The target is an HPr domain-containing protein from Thermococcus, possibly a single domain of it.

Target sequence: MKIRKKVVVKNPEGLHARPASELVKALLGVSSEVYIVYKGMKANAKSILNILSLGVDPGAEVEVIVSGEDAEKVIEIVEGILDGEAKK

Starting nanobody (VHH), numbered sequentially along the chain: QVQLQESGGGLVQAGGSLRLSCAASGTFLSDDVTGWYRQAPGKERELVASIYGQDDQQYADSVKGRFTISRDNAKNTVYLQMNSLKPEDTAVYYCAVTLPPSRSGRVRDDYWGQGTQVTVSS

Predicted complex (target, then binder):
Amino acid sequence: MKIRKKVVVKNPEGLHARPASELVKALLGVSSEVYIVYKGMKANAKSILNILSLGVDPGAEVEVIVSGEDAEKVIEIVEGILDGEAKK
Amino acid sequence: QVQLQESGGGLVQAGGSLRLSCAASGTFLSDDVTGWYRQAPGKERELVASIYGQDDQQYADSVKGRFTISRDNAKNTVYLQMNSLKPEDTAVYYCAVTLPPSRSGRVRDDYWGQGTQVTVSS
């Protein structure tokens, strides 16, 4: 199963090291492949440095791609982390 | 072939300082995202600091104000200056790098060093 969804990164600092680390931690043990696409560049969401290489600006829109059996559940986890402002 | 070699680890007293070095071949660190990670026994590996481009340095909250990441482009080397060391900083420290992203849509692999032990005694 493969899901593609456009998500706005609401963290005021963008996808910097802390949100990237939280994302990677949430995906530990997940068998689905997870990618983030920004400006035509694709990163492995299970790698902090790969995410940082994208240079995602605050408020930017990214595409999240999830491939695997639990894709619907995994996409919700990713959305929750990218909405980081709501978890204050 | 990208190769990373860490050095500068060792045993140090609490409150002391160490400087770790990560020398690279097969890539220019000035173009890459470079990070220092650490892993203590029984814990998950965590990103400690990263450097990207000229002015993009980021730090874990647990090390802010104590650690500084820097790069010497002429030596193709990234450093981690660790000050005010605490016993909880004891870990194996790894250098890692991701090459610049490709507009071809290809995902870039991370490259890792072998690690260097830092032990901070109380």

All structures and outcomes here are computed: each verdict comes from a score given to a predicted interface, with nothing measured at the bench.

## Round 1: Positions 50 and 102

The binder receives Ser50Ala in CDR2 and Ser102Asn in CDR3, and the variant is inferior to the starting design by the score. Before and after, residue 50 only grazes target Leu49 and Leu52, and residue 102 grazes target Gly40 and Met41. The visible change lies nearby, where binder Tyr52 loses both its packing against target Ser53 and its hydrogen bond to that residue's backbone. This round cannot separate the two replacements.

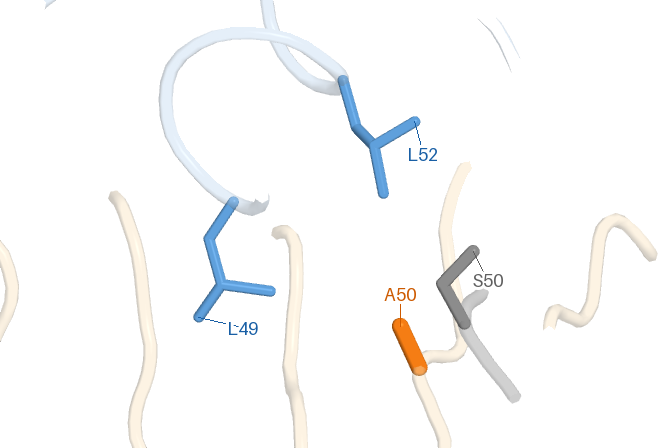
Ser50Ala beside target Leu49 and Leu52, with the old side chain in gray, the new one in orange and target residues in blue. The close-ups each come from a single predicted structure, whose polar contacts are dashed; only those that persist from model to model count as bonds in the text.

## Round 2: Position 106

Arg106Glu, in CDR3, proves superior by the score and becomes the running best. Both side chains make only marginal contact with target Lys42, so the contacts do not explain the gain. Exchanging a positive charge for a negative one near a lysine may improve the electrostatics, although no salt bridge appears.

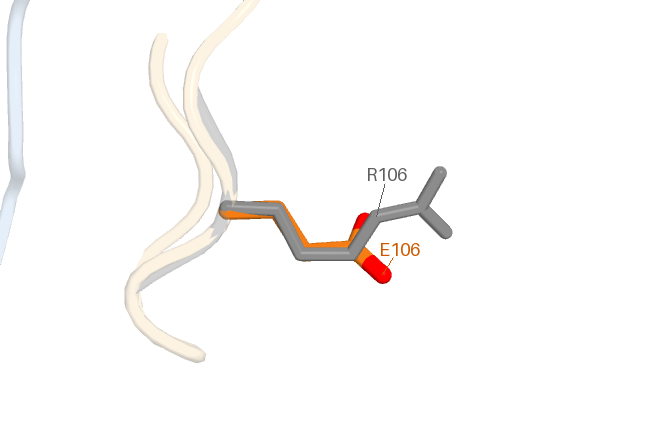
Arg106Glu, with no target residue near enough to be drawn.

## Round 3: Position 102

Ser102Asn, now alone on the design carrying Glu106, scores as far inferior. Serine lies at the edge of target Gly40 and Met41, whereas the asparagine variant cannot be placed confidently on the target. So light a contact hardly accounts for the drop, and the serine may matter more for the shape of CDR3.

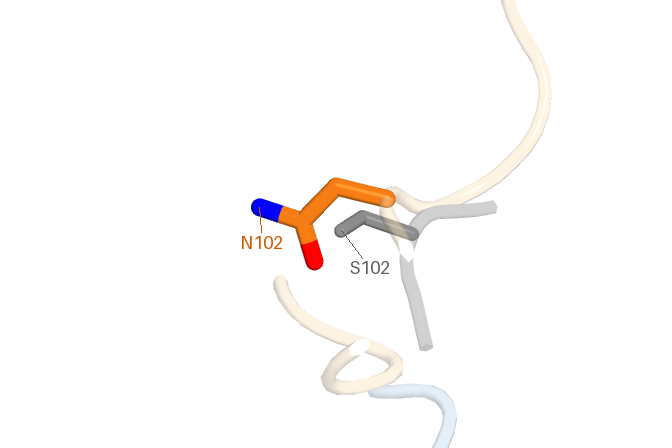
Ser102Asn laid onto the earlier design's pose, with no target residue in drawing range.

## Round 4: Positions 101 and 108

Two CDR3 replacements, Pro101His and Arg108Lys, give a design far inferior to the running best. Pro101 normally rests against target Met41 and Ser53, while the backbone of Arg108 hydrogen-bonds to target Asn50. The variant has no reliable binding arrangement. Lysine preserves the charge, and histidine gives up proline's backbone constraint, but either could be responsible.

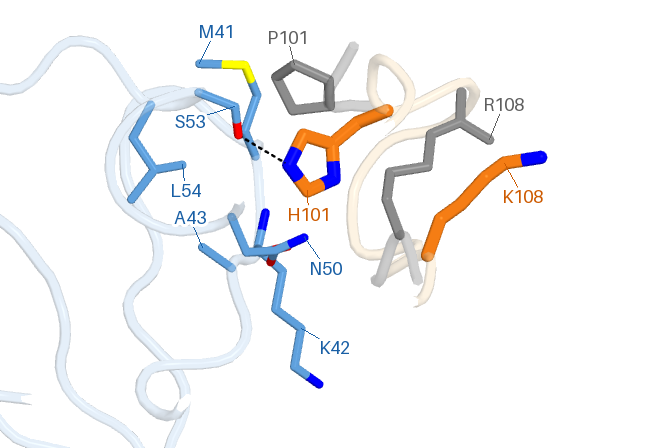
Pro101His and Arg108Lys, with target residues including Met41, Asn50 and Ser53.

## Round 5: Positions 35 and 102

Gly35Ser in CDR1 is combined with Ser102Thr, and the score marks the pair as far inferior. Binder Gly35 just reaches target Leu49, and Ser102 skirts target Gly40 and Met41. Both replacements add bulk, which these sites may not accommodate, but the predicted complex is too uncertain to show a clash.

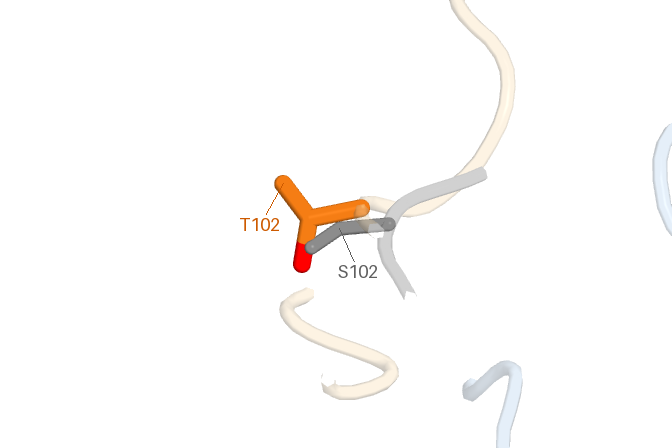
Ser102Thr laid onto the earlier design's pose, with no target residue close enough to show.

## Round 6: Positions 50 and 105

With Ser50His and the CDR3 replacement Gly105Glu, the binder is far inferior by the score. The original residues touch the target only lightly, Ser50 at Leu52 and Gly105 at Gly40 and Lys42, and the variant finds no convincing placement. Histidine may crowd the interface, or the loop may need glycine's flexibility.

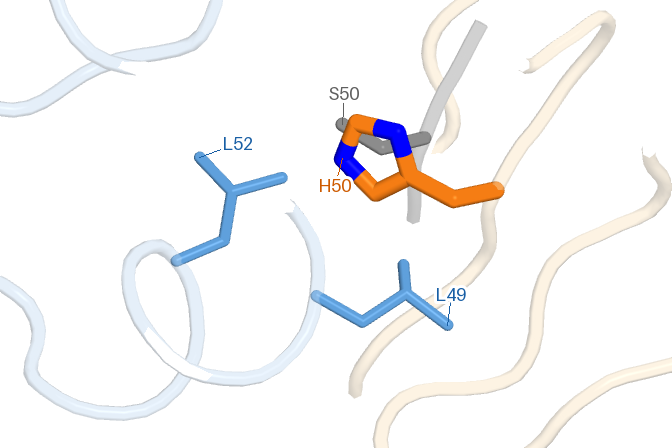
Ser50His beside target Leu49 and Leu52.

## Round 7: Position 50

Ser50Ala by itself is inferior to the running best. Serine brushes target Leu52, and alanine brushes Leu49 as well. As in round 1, binder Tyr52 loses its packing and hydrogen bond with target Ser53, so Ser50Ala is sufficient to cause that change. The serine hydroxyl may help to position the neighboring tyrosine.

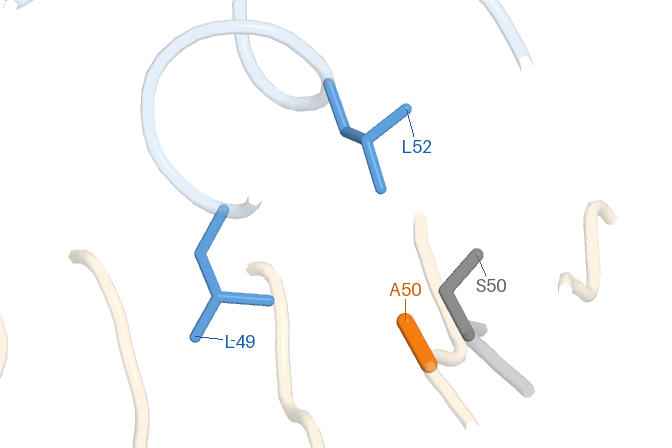
Ser50Ala with target Leu49 and Leu52.

## Round 8: Position 101

The score rates Pro101Met far inferior. Methionine still packs against target Met41 but trades proline's contact with Ser53 for one with Lys42. Binder Tyr52 also loses its hydrogen bond to the target Ser53 backbone. A long, flexible side chain seems a poor substitute for a compact ring that restrains the loop.

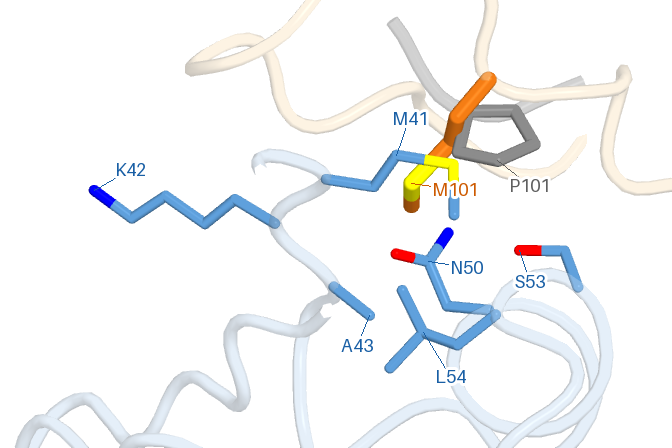
Pro101Met with target residues including Met41, Lys42 and Ser53.

## Round 9: Positions 98 and 107

Thr98Met and Val107Phe, both in CDR3, leave the design far inferior by the score. Thr98 packs against target Leu49 and Asn50, and Val107 against the strand residues Tyr35, Lys42 and Asn44 of the target. With both short, branched side chains enlarged, no dependable complex is predicted. Crowding is plausible at either site.

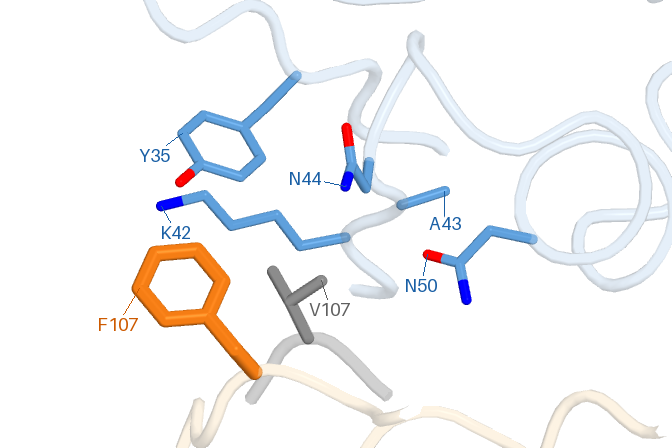
Val107Phe laid onto the earlier design's pose, with target residues including Tyr35, Lys42 and Asn44.

## Round 10: Position 107

Val107Arg is far inferior to the running best. Valine's fit against target Tyr35, Lys42 and Asn44 gives way to an uncertain placement of the whole binder. Arginine is probably too long for this site, and it also brings a positive charge toward Lys42.

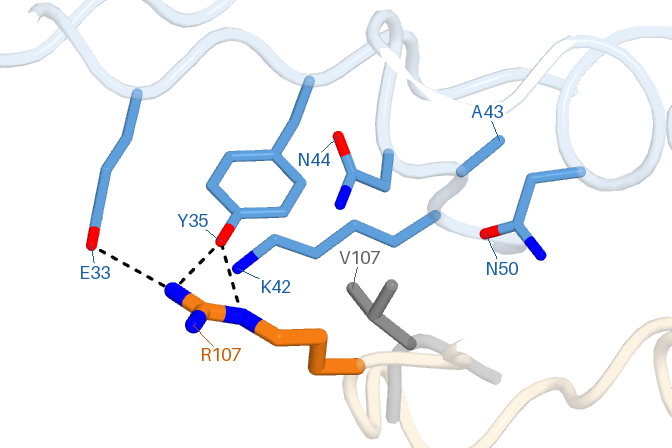
Val107Arg with target residues including Glu33, Tyr35, Lys42 and Asn44.

## Round 11: Position 101

Pro101Ala comes out far inferior by the score. Alanine keeps the packing on target Met41 and replaces packing on Ser53 with a backbone hydrogen bond, while binder Tyr52 loses its own bond to Ser53. Since both a small and a large side chain fare poorly here, proline's shape and rigidity probably count for more than size.

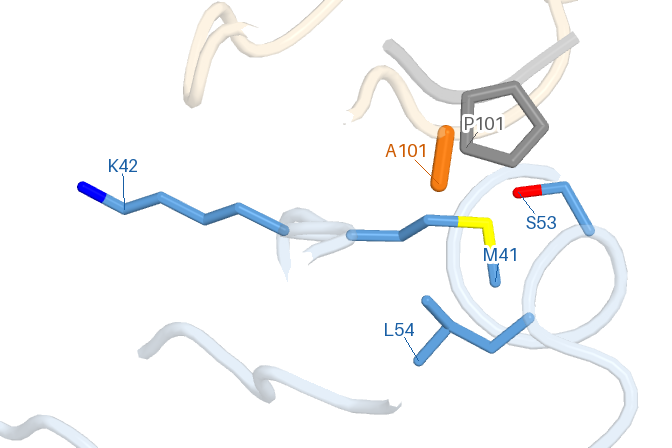
Pro101Ala with target Met41, Lys42, Ser53 and Leu54.

## Round 12: Positions 102 and 107

Ser102Ala together with Val107Leu yields a far inferior score. The former contacts, Ser102 lightly with target Gly40 and Met41 and Val107 with target Tyr35, Lys42 and Asn44, cannot be followed into the poorly defined new complex. Both replacements look mild, yet one removes a hydroxyl and the other moves the side-chain branch outward. Their separate costs are unknown.

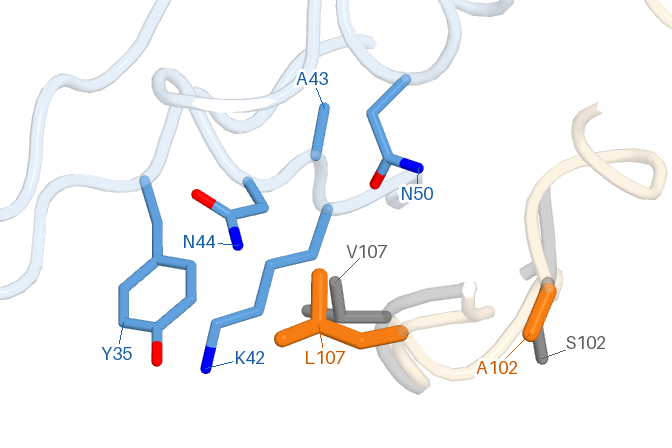
Val107Leu and Ser102Ala, with target residues including Tyr35, Lys42 and Asn44.

## Round 13: Positions 50 and 52

Ser50Ala and Tyr52Leu, both in CDR2, make a design that is superior by the score, and it becomes the running best, with Glu106 retained. Ala50 again grazes target Leu49 and Leu52. Where Tyr52 packed and hydrogen-bonded at target Ser53, the binder's new Leu52 packs against the target's Leu52.

Ser50Ala alone was inferior on the same background, so Tyr52Leu makes the difference, although it is untested without the alanine. Nonpolar contact between the two leucines appears to more than repay the lost hydrogen bond.

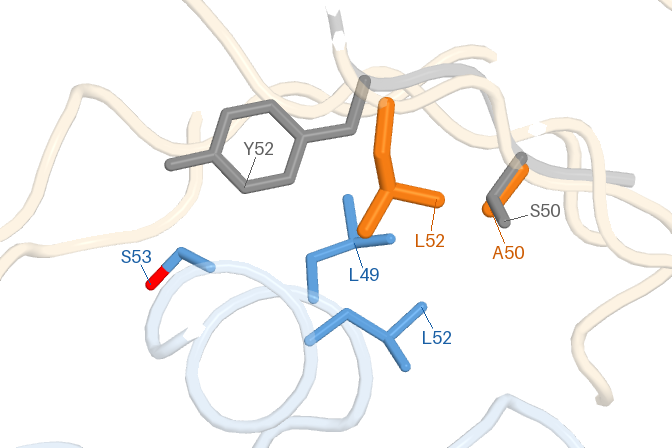
Tyr52Leu and Ser50Ala with target Leu49, Leu52 and Ser53.

## Round 14: Position 101

Pro101Thr is inferior to the new running best. Proline's packing on target Met41 and Ser53 disappears, and threonine holds no consistent contact. Binder Glu106 gains a backbone-to-backbone hydrogen bond with target Lys42, but Val107 loses contact with target Tyr35. The loop seems to shift, again suggesting that proline sets its conformation.

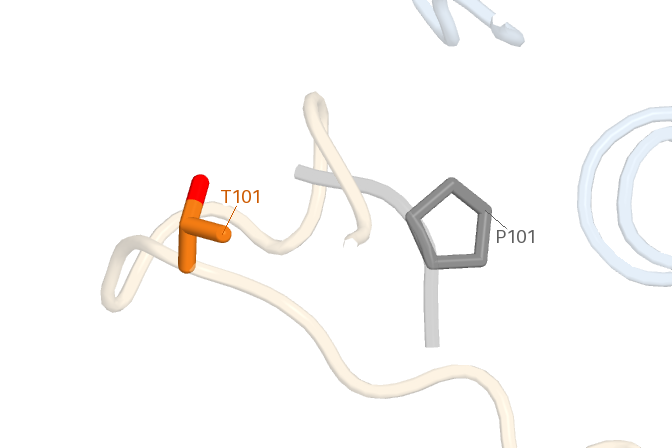
Pro101Thr with the old binder laid onto the new pose and no target residue near enough to draw.

## Round 15: Positions 108 and 110

The CDR3 pair Arg108Glu and Asp110Tyr is far inferior by the score. The original residues hydrogen-bond to the target, Arg108 through its backbone to Asn50 and Asp110 to Ser47. The variant cannot be positioned with confidence, and either the charge reversal or the bulky ring could be the cause.

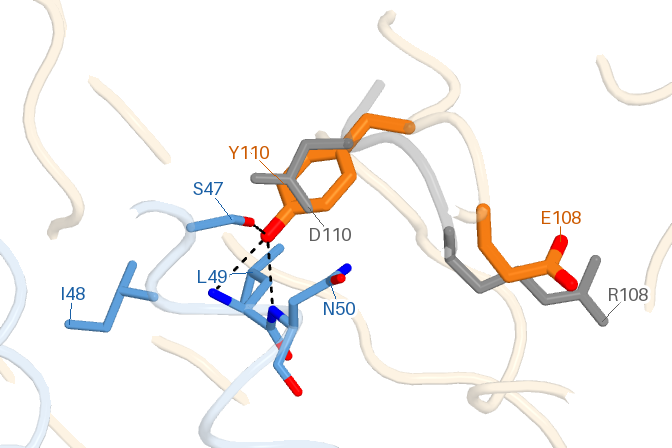
Asp110Tyr and Arg108Glu with target Ser47, Ile48, Leu49 and Asn50.

## Round 16: Position 108

Arg108Gln is essentially level with the running best by the score and is not carried forward. Glutamine keeps the backbone hydrogen bond to target Asn50, and binder Thr98 gains packing against that same residue. A bond made through the backbone can survive a change of side chain, and the positive charge appears dispensable.

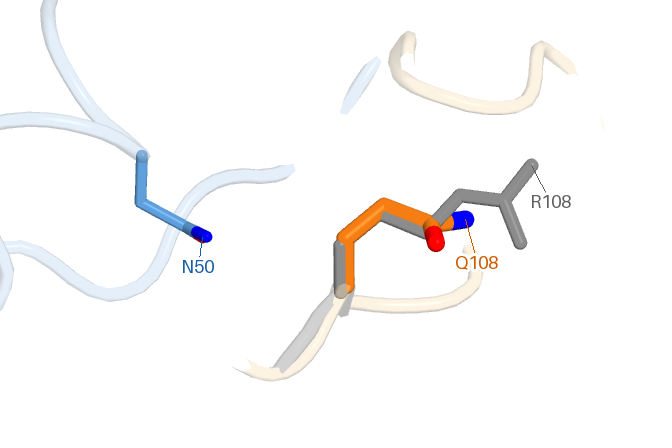
Arg108Gln beside target Asn50.

## Round 17: Position 110

Asp110Gly produces a variant that the score finds far inferior. Aspartate hydrogen-bonds to target Ser47, and with glycine no trustworthy complex emerges. Losing that polar anchor is a likely cause, perhaps along with added loop flexibility. The same loss could contribute to the result of round 15.

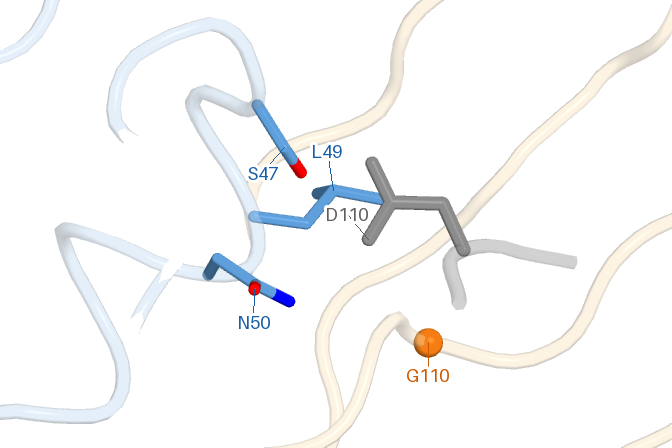
Asp110Gly with target Ser47, Leu49 and Asn50.

## What the target asks of a binder

The best design overall comes from round 13 and carries Ser50Ala, Tyr52Leu and Arg106Glu. It is far superior to the start by the score, and its interface is predicted with moderate confidence.

Final sequence: QVQLQESGGGLVQAGGSLRLSCAASGTFLSDDVTGWYRQAPGKERELVAAILGQDDQQYADSVKGRFTISRDNAKNTVYLQMNSLKPEDTAVYYCAVTLPPSRSGEVRDDYWGQGTQVTVSS

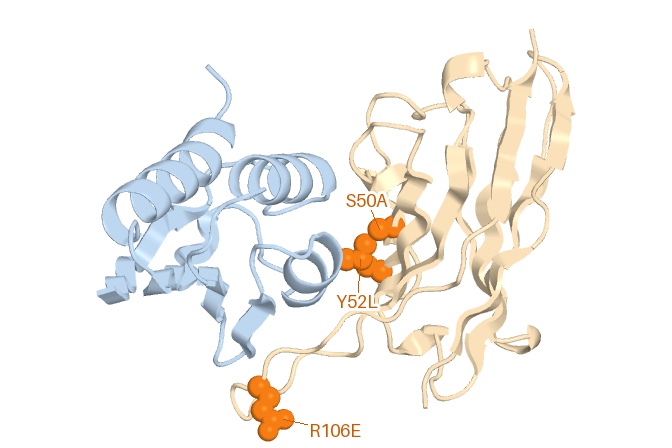
The whole final complex, with the target in pale blue, the binder in pale orange and the side chains that differ from the start as orange spheres.

The predictions favor nonpolar cover for the target's helical Ile48, Leu49 and Leu52. Binder Leu47 meets Ile48, binder Val33, Tyr37 and Thr98 meet Leu49, and binder Leu52, accompanied by Ala50, meets target Leu52. Binder Glu44 packs on target Leu28, and Gln58 packs on target His16 and Ala17, hydrogen-bonding to the latter's backbone. Of these, residues 33, 37, 44, 47 and 58 are never varied, so their ideal side chains remain unknown.

In CDR3, the predictions favor rigid Pro101 against target Met41 and Ser53, compact Val107 against target Tyr35, Lys42 and Asn44, and Asp110 bonded to target Ser47. Target Asn50 is held by hydrogen bonds from Thr98 and the backbone of residue 108, where arginine and glutamine serve about equally. Near target Lys42, glutamate is preferred to arginine at position 106.

The predictions argue against replacing Pro101 or Asp110, enlarging Val107, or introducing Ala50 while Tyr52 remains. They also favor leaving Ser102 in place, even though it scarcely contacts the target.